Scientist: The target is a succinylglutamate desuccinylase/aspartoacylase catalytic domain-containing protein from Pseudomonadota.

Its sequence is: MSLSTVWTEVDLEAPGRQVGFIRVEHSVHRSAYGTIALPFAVFANGSGPTILLMAGSHGDEYEGQLALTRLIRTLDVSRIRGRILVLPAANQPAVKAGRRTSPLDNGNLNRSFGDRFADTPTGQIAAFITEELLARCDVFLDLHSGGSSLDHIPCSYADLGTDRSMAQRTFAALEAMNAPLSWAQAGCPEGPVAGRAAVRKRVMHLSGEFGGGGRLDHGALDVAERCIYRLLDHLDILEMEEKWRADIRTRFVFNSQEHFIYAPQEGVFEPLARLGETVEAGQLAGYLHRPELPMDPPVEIRFKAEGTVAVIRSMGRSEQGDCLFQLLGETRREEILEMMESMP

The starting design is a 92-residue minibinder: GFTKDDLDELVELLDAVYDELKKKDPKKARQLSKAYYALKRAVRAALDGGDDDEVQAALKEFAEAFKPFRDSREEGSEAIERLGAFLKKHLS

A model of the two together, with the target as the first chain:
Amino acid sequence: MSLSTVWTEVDLEAPGRQVGFIRVEHSVHRSAYGTIALPFAVFANGSGPTILLMAGSHGDEYEGQLALTRLIRTLDVSRIRGRILVLPAANQPAVKAGRRTSPLDNGNLNRSFGDRFADTPTGQIAAFITEELLARCDVFLDLHSGGSSLDHIPCSYADLGTDRSMAQRTFAALEAMNAPLSWAQAGCPEGPVAGRAAVRKRVMHLSGEFGGGGRLDHGALDVAERCIYRLLDHLDILEMEEKWRADIRTRFVFNSQEHFIYAPQEGVFEPLARLGETVEAGQLAGYLHRPELPMDPPVEIRFKAEGTVAVIRSMGRSEQGDCLFQLLGETRREEILEMMESMP
Amino acid sequence: GFTKDDLDELVELLDAVYDELKKKDPKKARQLSKAYYALKRAVRAALDGGDDDEVQAALKEFAEAFKPFRDSREEGSEAIERLGAFLKKHLS
Repeated sequence: MSLSTVWTEVDLEAPGRQVGFIRVEHSVHRSAYGTIALPFAVFANGSGPTILLMAGSHGDEYEGQLALTRLIRTLDVSRIRGRILVLPAANQPAVKAGRRTSPLDNGNLNRSFGDRFADTPTGQIAAFITEELLARCDVFLDLHSGGSSLDHIPCSYADLGTDRSMAQRTFAALEAMNAPLSWAQAGCPEGPVAGRAAVRKRVMHLSGEFGGGGRLDHGALDVAERCIYRLLDHLDILEMEEKWRADIRTRFVFNSQEHFIYAPQEGVFEPLARLGETVEAGQLAGYLHRPELPMDPPVEIRFKAEGTVAVIRSMGRSEQGDCLFQLLGETRREEILEMMESMP
Repeated sequence: GFTKDDLDELVELLDAVYDELKKKDPKKARQLSKAYYALKRAVRAALDGGDDDEVQAALKEFAEAFKPFRDSREEGSEAIERLGAFLKKHLS
């Protein structure tokens, strides 16, 4: 038997509450036999599905990290039907640094899935999540935010895959999460993201963007917690509290390439639109200013399509190519249902 | 063994039956929950290139848990009848 460079002391099969670590070998000057220790909890009781709840793929996305940290501290395992795997700080070095990528290898965890034999710490974490955690799961919920550079309106997301039955079950779960915006996507290309790793393992993939701007937003945290507990209730893993039961009118959304607005050059970004605003194609979205060249007029930024402003750059200074805005177009529930009916 | 078509059919039948039972009586459906999820995981492993011996074992466990729903005199659905036939075909 070969020793693994990534392991856990947590018994994934044992009933009850366990809190421990997933460990990555890490031999460096500070410690020759050290580890990167990813906090990890398992709650198992009775019978039911297995779900992985994950946050901290990017270290500067705080609402999911806090929601899962609170869940670990407060969850009563005797009320669970099934198994909940909780990974509140998946890219632990990035989480510790408060950065999108790991300072150890510059790795973006959500660009590191798909290489079972990765030799970087970030790649090894992605491989372990795929081969050891997702292989045991029925459902995967991956919690994100706009991080340091983007403010994101709270939005749940589902990769519907290509199988009609799984897509319909995934959409039902997305509906149950009942976020203000619900984004169901079909035809996702293959790639090194966690969602595609889950789909390849035949695991229901759900996700969301909850807040941003390099801070913790209580409203977005509330939505993230709502989505978590409503999903657990939908799956019959844990009855939700009454405060989460009231339905809100979700808006079903989609994206296309013209919804993204990128900075054509560097400058100080002045947005003229707000999160949640409905805008039209050609509408003035903002300006890029160059204070170092004060006689130059600003560059006008205009939306290329109609939609709801879902993302605004939160950092004041921008470089050419930075994302300034992302819109989401609205669609109807009926159109999503028809799309799924056409799947094999 | 099981063909890929057998495994695909089994998953469709399992999901249809379990969803129906959850809608009618979620507490009663919970009695089937352990066997249902265990069987689905076994099928997923087999479809991923694994051995289907675990499917056979999990199917036996499921069939035992399913007996009260199969033998009920309440209105039987087409899905329940089809799953019963699948079990009879593959466990005899």

How does it sit on the target?

Colleague: Every structure and effect on binding here comes from computational prediction, not measurement. On binder helix 1, Asp15 lies against target Arg169, and Asp19 forms a salt bridge with it. On helix 2, Arg30 pairs with target Asp236, Tyr37 rests on target Gly48, Pro49 and Asp138, and Arg41 pairs with that aspartate. Farther along, binder Arg44 hydrogen-bonds to the target backbone, while Leu47 and Asp48 meet target Arg202.

Scientist: Would you expect Tyr37→Phe to loosen the binder's hold?

Colleague: Yes, the predicted hold loosens. Phenylalanine keeps the ring that covers target Gly48 and Pro49 but lacks the hydroxyl. The variant has no reliable placement, so contacts cannot explain the loss. The starting design remains the parent.

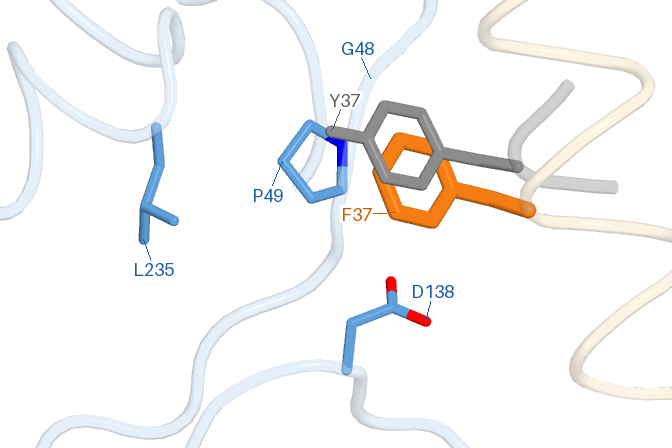
Tyr37→Phe, with the old side chain gray, the new one orange, and target Gly48, Pro49, Asp138 and Leu235 blue. Each close-up shows one of several predicted models, with close polar atoms joined by dashes; some don't hold up in repeat predictions, and the text doesn't count them.

Scientist: Does Leu47→Phe compromise predicted binding relative to the parent?

Colleague: No, it's a large predicted improvement. Both side chains lie against target Arg202 from helix 2. The partner is unchanged, so the gain may come from a broad aromatic face suiting arginine's flat, positive group better than leucine's branches do. This variant becomes the parent.

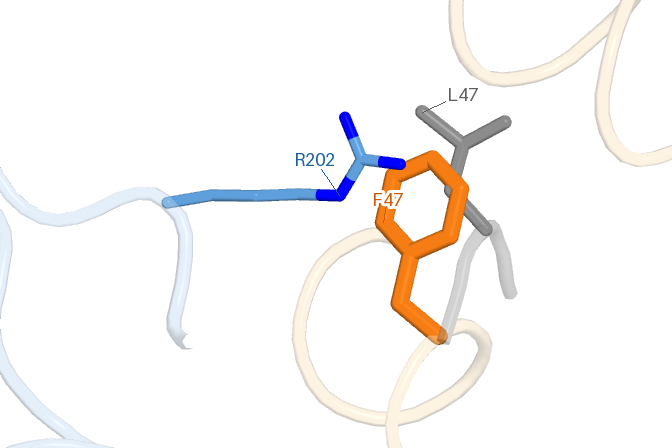
Leu47→Phe beside target Arg202.

Scientist: After Asp19→Glu, Arg30→Tyr and Lys40→Arg, should the binder bind more or less avidly?

Colleague: Far less avidly, the prediction suggests, and its position becomes uncertain. The mutations lengthen the acid paired with target Arg169, remove the charge paired with target Asp236, and put a bulkier positive group near Arg169. Any of them could contribute.

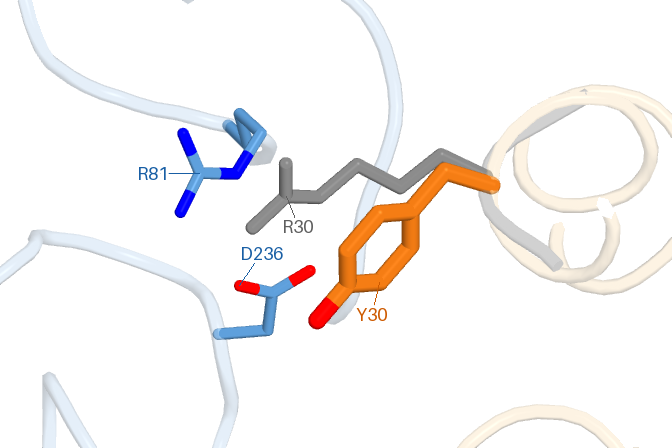
Arg30→Tyr, overlaid on the parent's pose, with target Arg81 and Asp236.

Scientist: Is the Asp15→Ala variant expected to bind worse?

Colleague: Yes, much worse, as modelled. In this parent, Asp15 forms a salt bridge with target Arg169, which alanine only grazes. Binder Asp19 and Tyr36 also lose their bonds to that arginine, and a new bridge from binder Lys40 to target Asp138 does not compensate. Asp15 may hold Arg169 in place for its other partners.

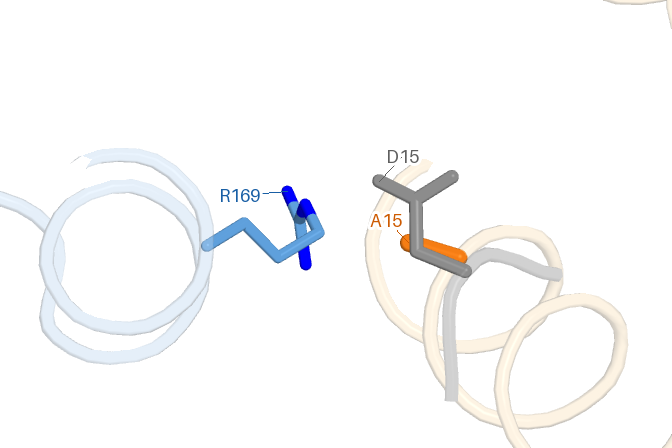
Asp15→Ala beside target Arg169.

Scientist: What would you expect from Tyr37→Gln?

Colleague: Expect far weaker binding, with no dependable docking arrangement. Glutamine can hydrogen-bond, but its flexible, polar side chain probably cannot replace a ring lying over target Gly48 and Pro49.

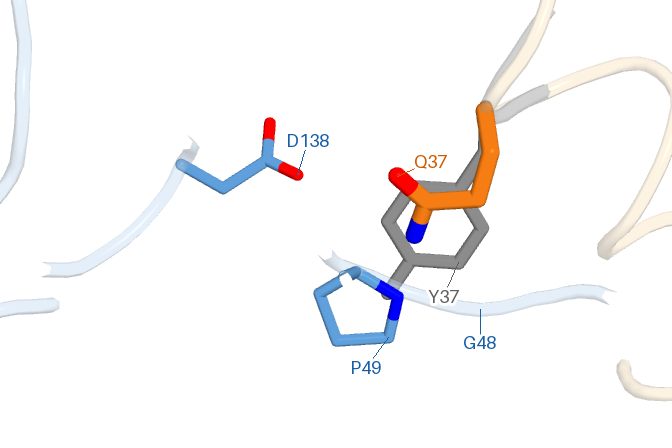
Tyr37→Gln, superimposed on the parent's pose, with target Gly48, Pro49 and Asp138.

Scientist: Would you expect Asp19→Glu alone to loosen the hold?

Colleague: Yes, the computed hold loosens greatly. Glutamate still touches target Arg169, but the salt bridge disappears, as does binder Tyr36's hydrogen bond to that residue. Since the charge is unchanged, the extra carbon probably puts the acid in the wrong place.

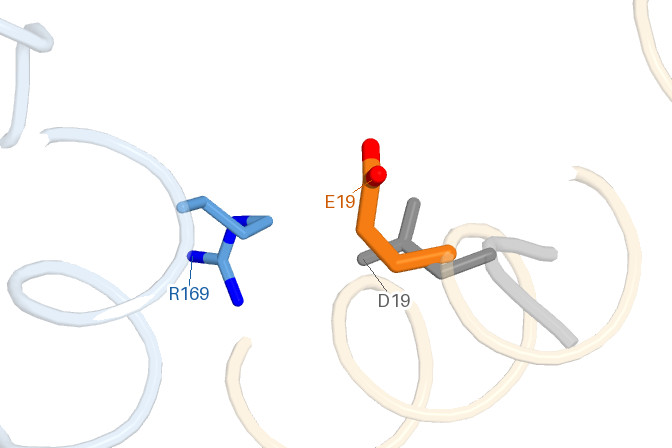
Asp19→Glu beside target Arg169.

Scientist: Do Leu7→Val, Leu21→Ala and Phe47→Asp together compromise predicted binding?

Colleague: Yes, severely, and the prediction settles on no clear complex. Aspartate could in principle pair with target Arg202, but it gives up the ring's packing surface. Leu7 and Leu21, on helix 1, make no steady target contact, though shrinking them might disturb the binder's fold. These effects cannot be separated.

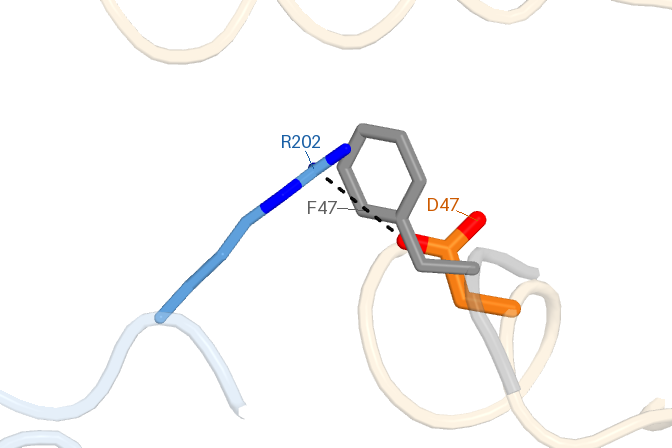
Phe47→Asp beside target Arg202.

Scientist: After Lys22→Leu, Arg30→Val and Tyr37→Leu, should binding be more or less avid?

Colleague: Much less avid, by prediction, with no trustworthy placement. Lys22 on helix 1 only brushes target His234, Leu235 and Asp236 in the parent. The other mutations remove a salt-bridging charge and an aromatic ring, which seem costlier, although this variant isolates neither.

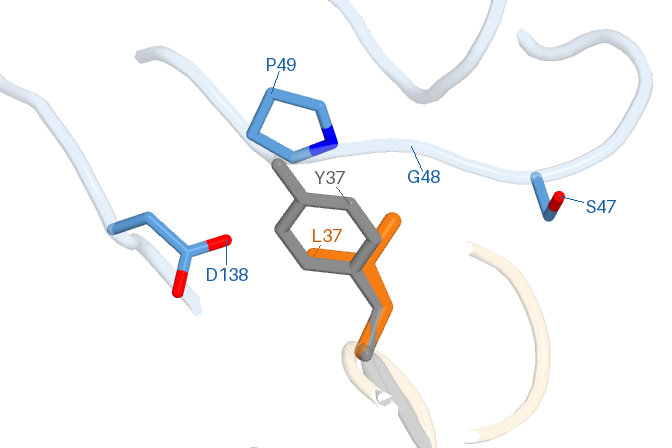
Tyr37→Leu, overlaid on the parent's pose, with target Ser47, Gly48, Pro49 and Asp138.

Scientist: Is the Arg30→Met variant expected to bind worse?

Colleague: Yes, far worse in the prediction, which leaves its pose unresolved. Arg30 lies against target Arg81 despite their like charges, and pairs with target Asp236. Methionine would remove both the repulsion and the salt bridge, suggesting that the bridge matters more.

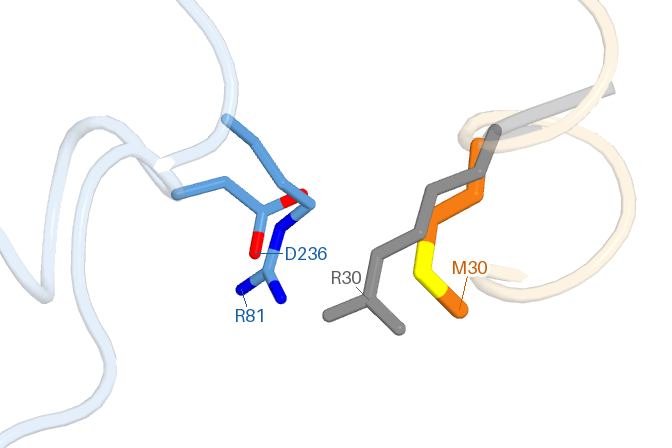
Arg30→Met, superimposed on the parent's pose, with target Arg81 and Asp236.

Scientist: What would you expect if Pro26→Lys, Tyr37→Phe and Ile80→Val were applied together?

Colleague: Expect stronger binding, probably. On helix 2, Lys26 skims target Asp233 and Asp236, where proline has no steady contact. Phe37 covers target Gly48 and Pro49 and also reaches Asp138. Position 80, on helix 4, has no steady target contact either way.

Lysine may add some attraction, or replacing proline may adjust the helix, but no single mutation can take the credit. All three enter the parent, including Tyr37→Phe, which is unfavorable alone in the starting design.

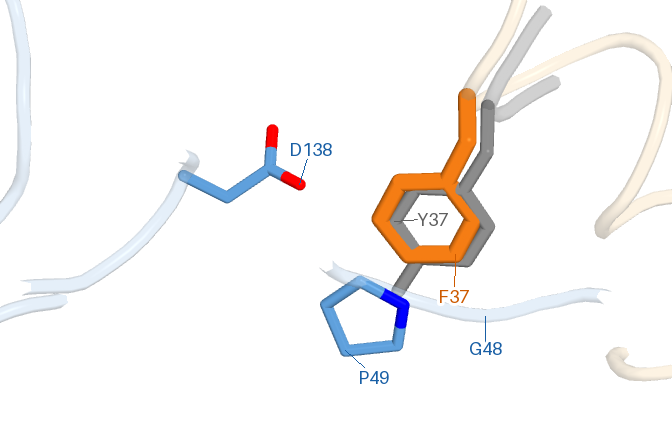
Tyr37→Phe beside target Gly48, Pro49 and Asp138.

Scientist: Would you expect Asp15→Ala to loosen this new parent's hold?

Colleague: Yes, the modelled hold loosens, though less drastically than before. Alanine touches target Arg169 but cannot form the salt bridge. Binder Asp19 and Tyr36 again lose their bonds to it, and binder Lys22 loses a hydrogen bond to the backbone of target His234. The contacts around Arg169 appear to depend on one another.

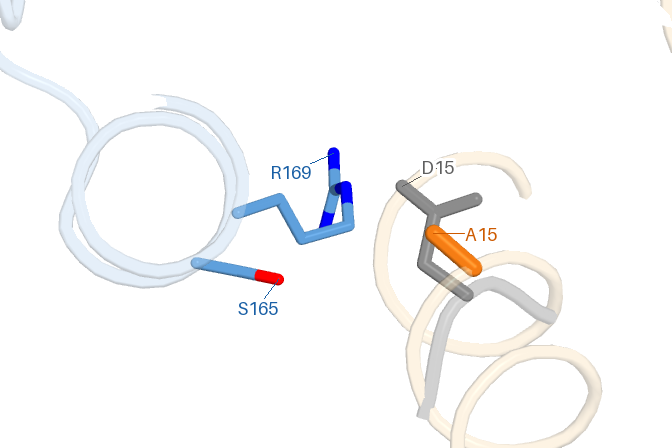
Asp15→Ala with target Ser165 and Arg169.

Scientist: Does Asp19→Asn compromise predicted binding?

Colleague: Yes, the predicted loss is large, and no convincing pose emerges. Asparagine is about aspartate's size but neutral, so it cannot keep the salt bridge to target Arg169. Together with the glutamate result, this suggests that position 19 needs both the charge and the short reach.

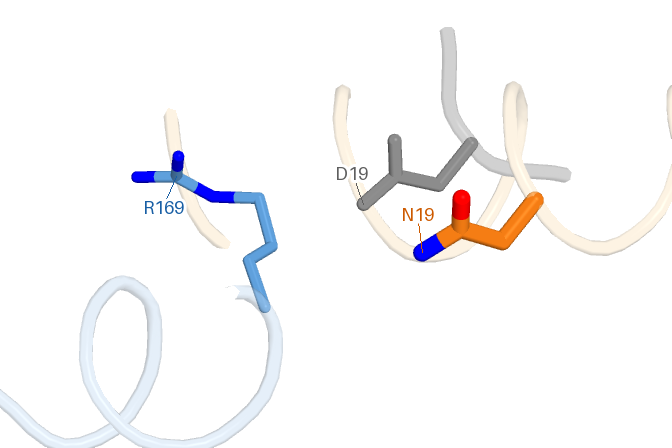
Asp19→Asn beside target Arg169.

Scientist: After Tyr18→Gly, should the binder bind more or less avidly?

Colleague: Far less avidly, it seems from the prediction, and it cannot be placed with confidence. Tyr18 has no steady target contact, so the interface offers no direct explanation. Glycine removes side-chain packing and favors helices poorly, so it might unsettle helix 1, which carries Asp15 and Asp19.

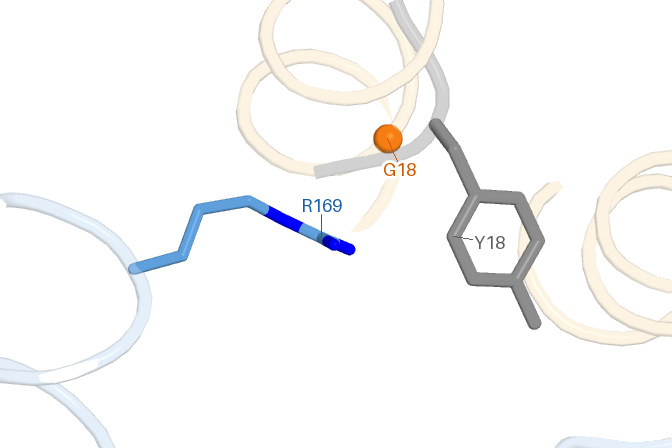
Tyr18→Gly, overlaid on the parent's pose, with target Arg169.

Scientist: Is the Ser33→Asn variant expected to bind worse?

Colleague: No, it's predicted to bind better. Serine, on helix 2, scarcely reaches target Ser47 and Gly48. Asparagine settles against Ser47 and hydrogen-bonds to its backbone, plausibly thanks to its longer reach. Binder Arg41 also gains a salt bridge to target Glu13, while coming near the positive target Arg136. Asn33 is carried forward.

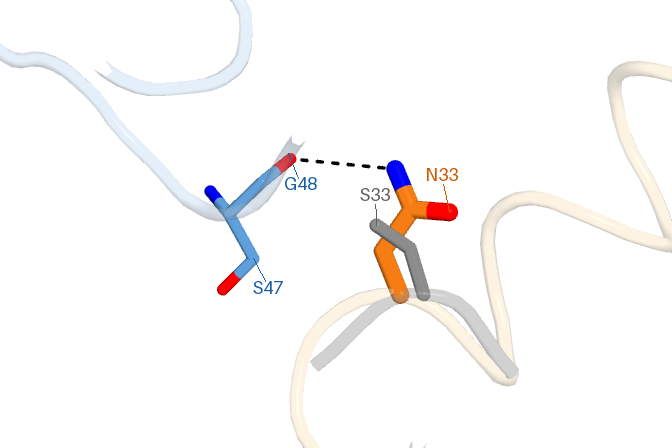
Ser33→Asn with target Ser47 and Gly48.

Scientist: What would you expect from Phe37→Gln?

Colleague: Expect much weaker binding, with no well-defined pose. The ring over target Gly48, Pro49 and Asp138 is gone. Glutamine now fares poorly in place of either aromatic residue, supporting the idea that this patch prefers a flat surface.

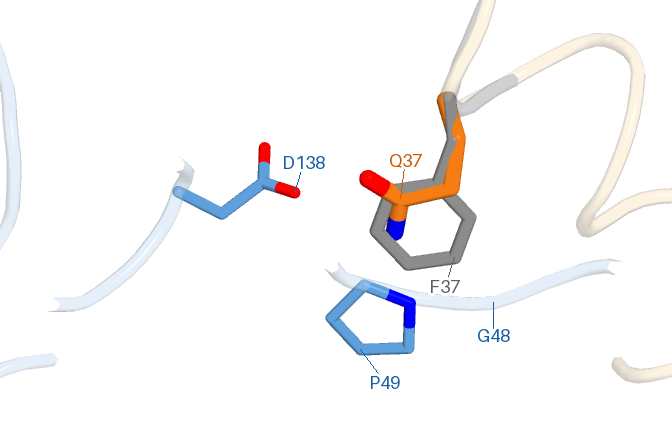
Phe37→Gln, superimposed on the parent's pose, with target Gly48, Pro49 and Asp138.

Scientist: Would you expect Phe37→Tyr to loosen the hold?

Colleague: No, the predicted hold is about the same. Both rings rest on target Gly48, Pro49 and Asp138, so the hydroxyl seems to add little here, and the parent keeps Phe37. Tyrosine's advantage in the starting design apparently depends on the surrounding sequence.

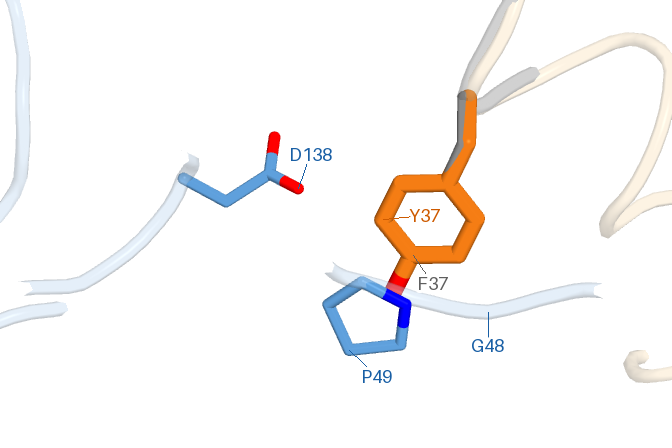
Phe37→Tyr beside target Gly48, Pro49 and Asp138.

Scientist: Which design comes out best overall?

Colleague: The one carrying Pro26→Lys, Ser33→Asn, Tyr37→Phe, Leu47→Phe and Ile80→Val. It is predicted to bind far better than the starting design, with a confidently modelled interface.

Its sequence is: GFTKDDLDELVELLDAVYDELKKKDKKKARQLNKAYFALKRAVRAAFDGGDDDEVQAALKEFAEAFKPFRDSREEGSEAVERLGAFLKKHLS

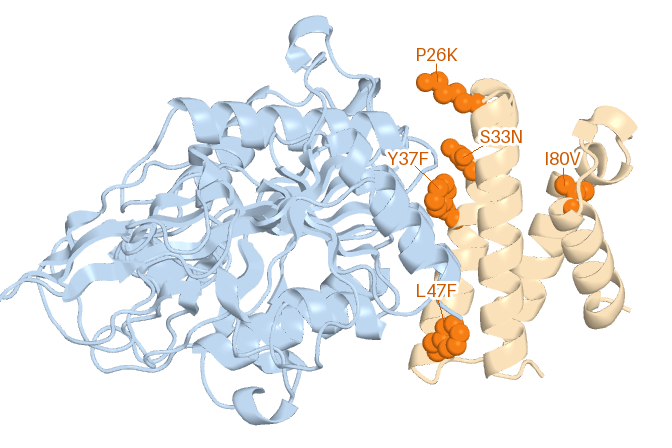
The final complex, with the target pale blue, the binder pale orange, and side chains that differ from the start as orange spheres.

Scientist: So what does this target want from a binder?

Colleague: On helix 1, the predictions favor aspartates at 15 and 19, which grip target Arg169 with help from Tyr36 on helix 2. Elsewhere on helix 2, they favor arginine at 30 for target Asp236, asparagine at 33 for the backbone of target Ser47, an aromatic ring at 37 over target Gly48 and Pro49, and phenylalanine at 47 against target Arg202.

Binder Asp8, Arg41, Arg44 and Asp48 add modelled salt bridges to target Arg202, Glu13, Asp138 and Lys201, respectively, though no variant mutates them.

The predictions argue against removing the charge at binder positions 15, 19 or 30, lengthening the acid at 19, or giving up the ring at 37. They also disfavor glycine at 18, even though the tyrosine there makes no steady contact with the target.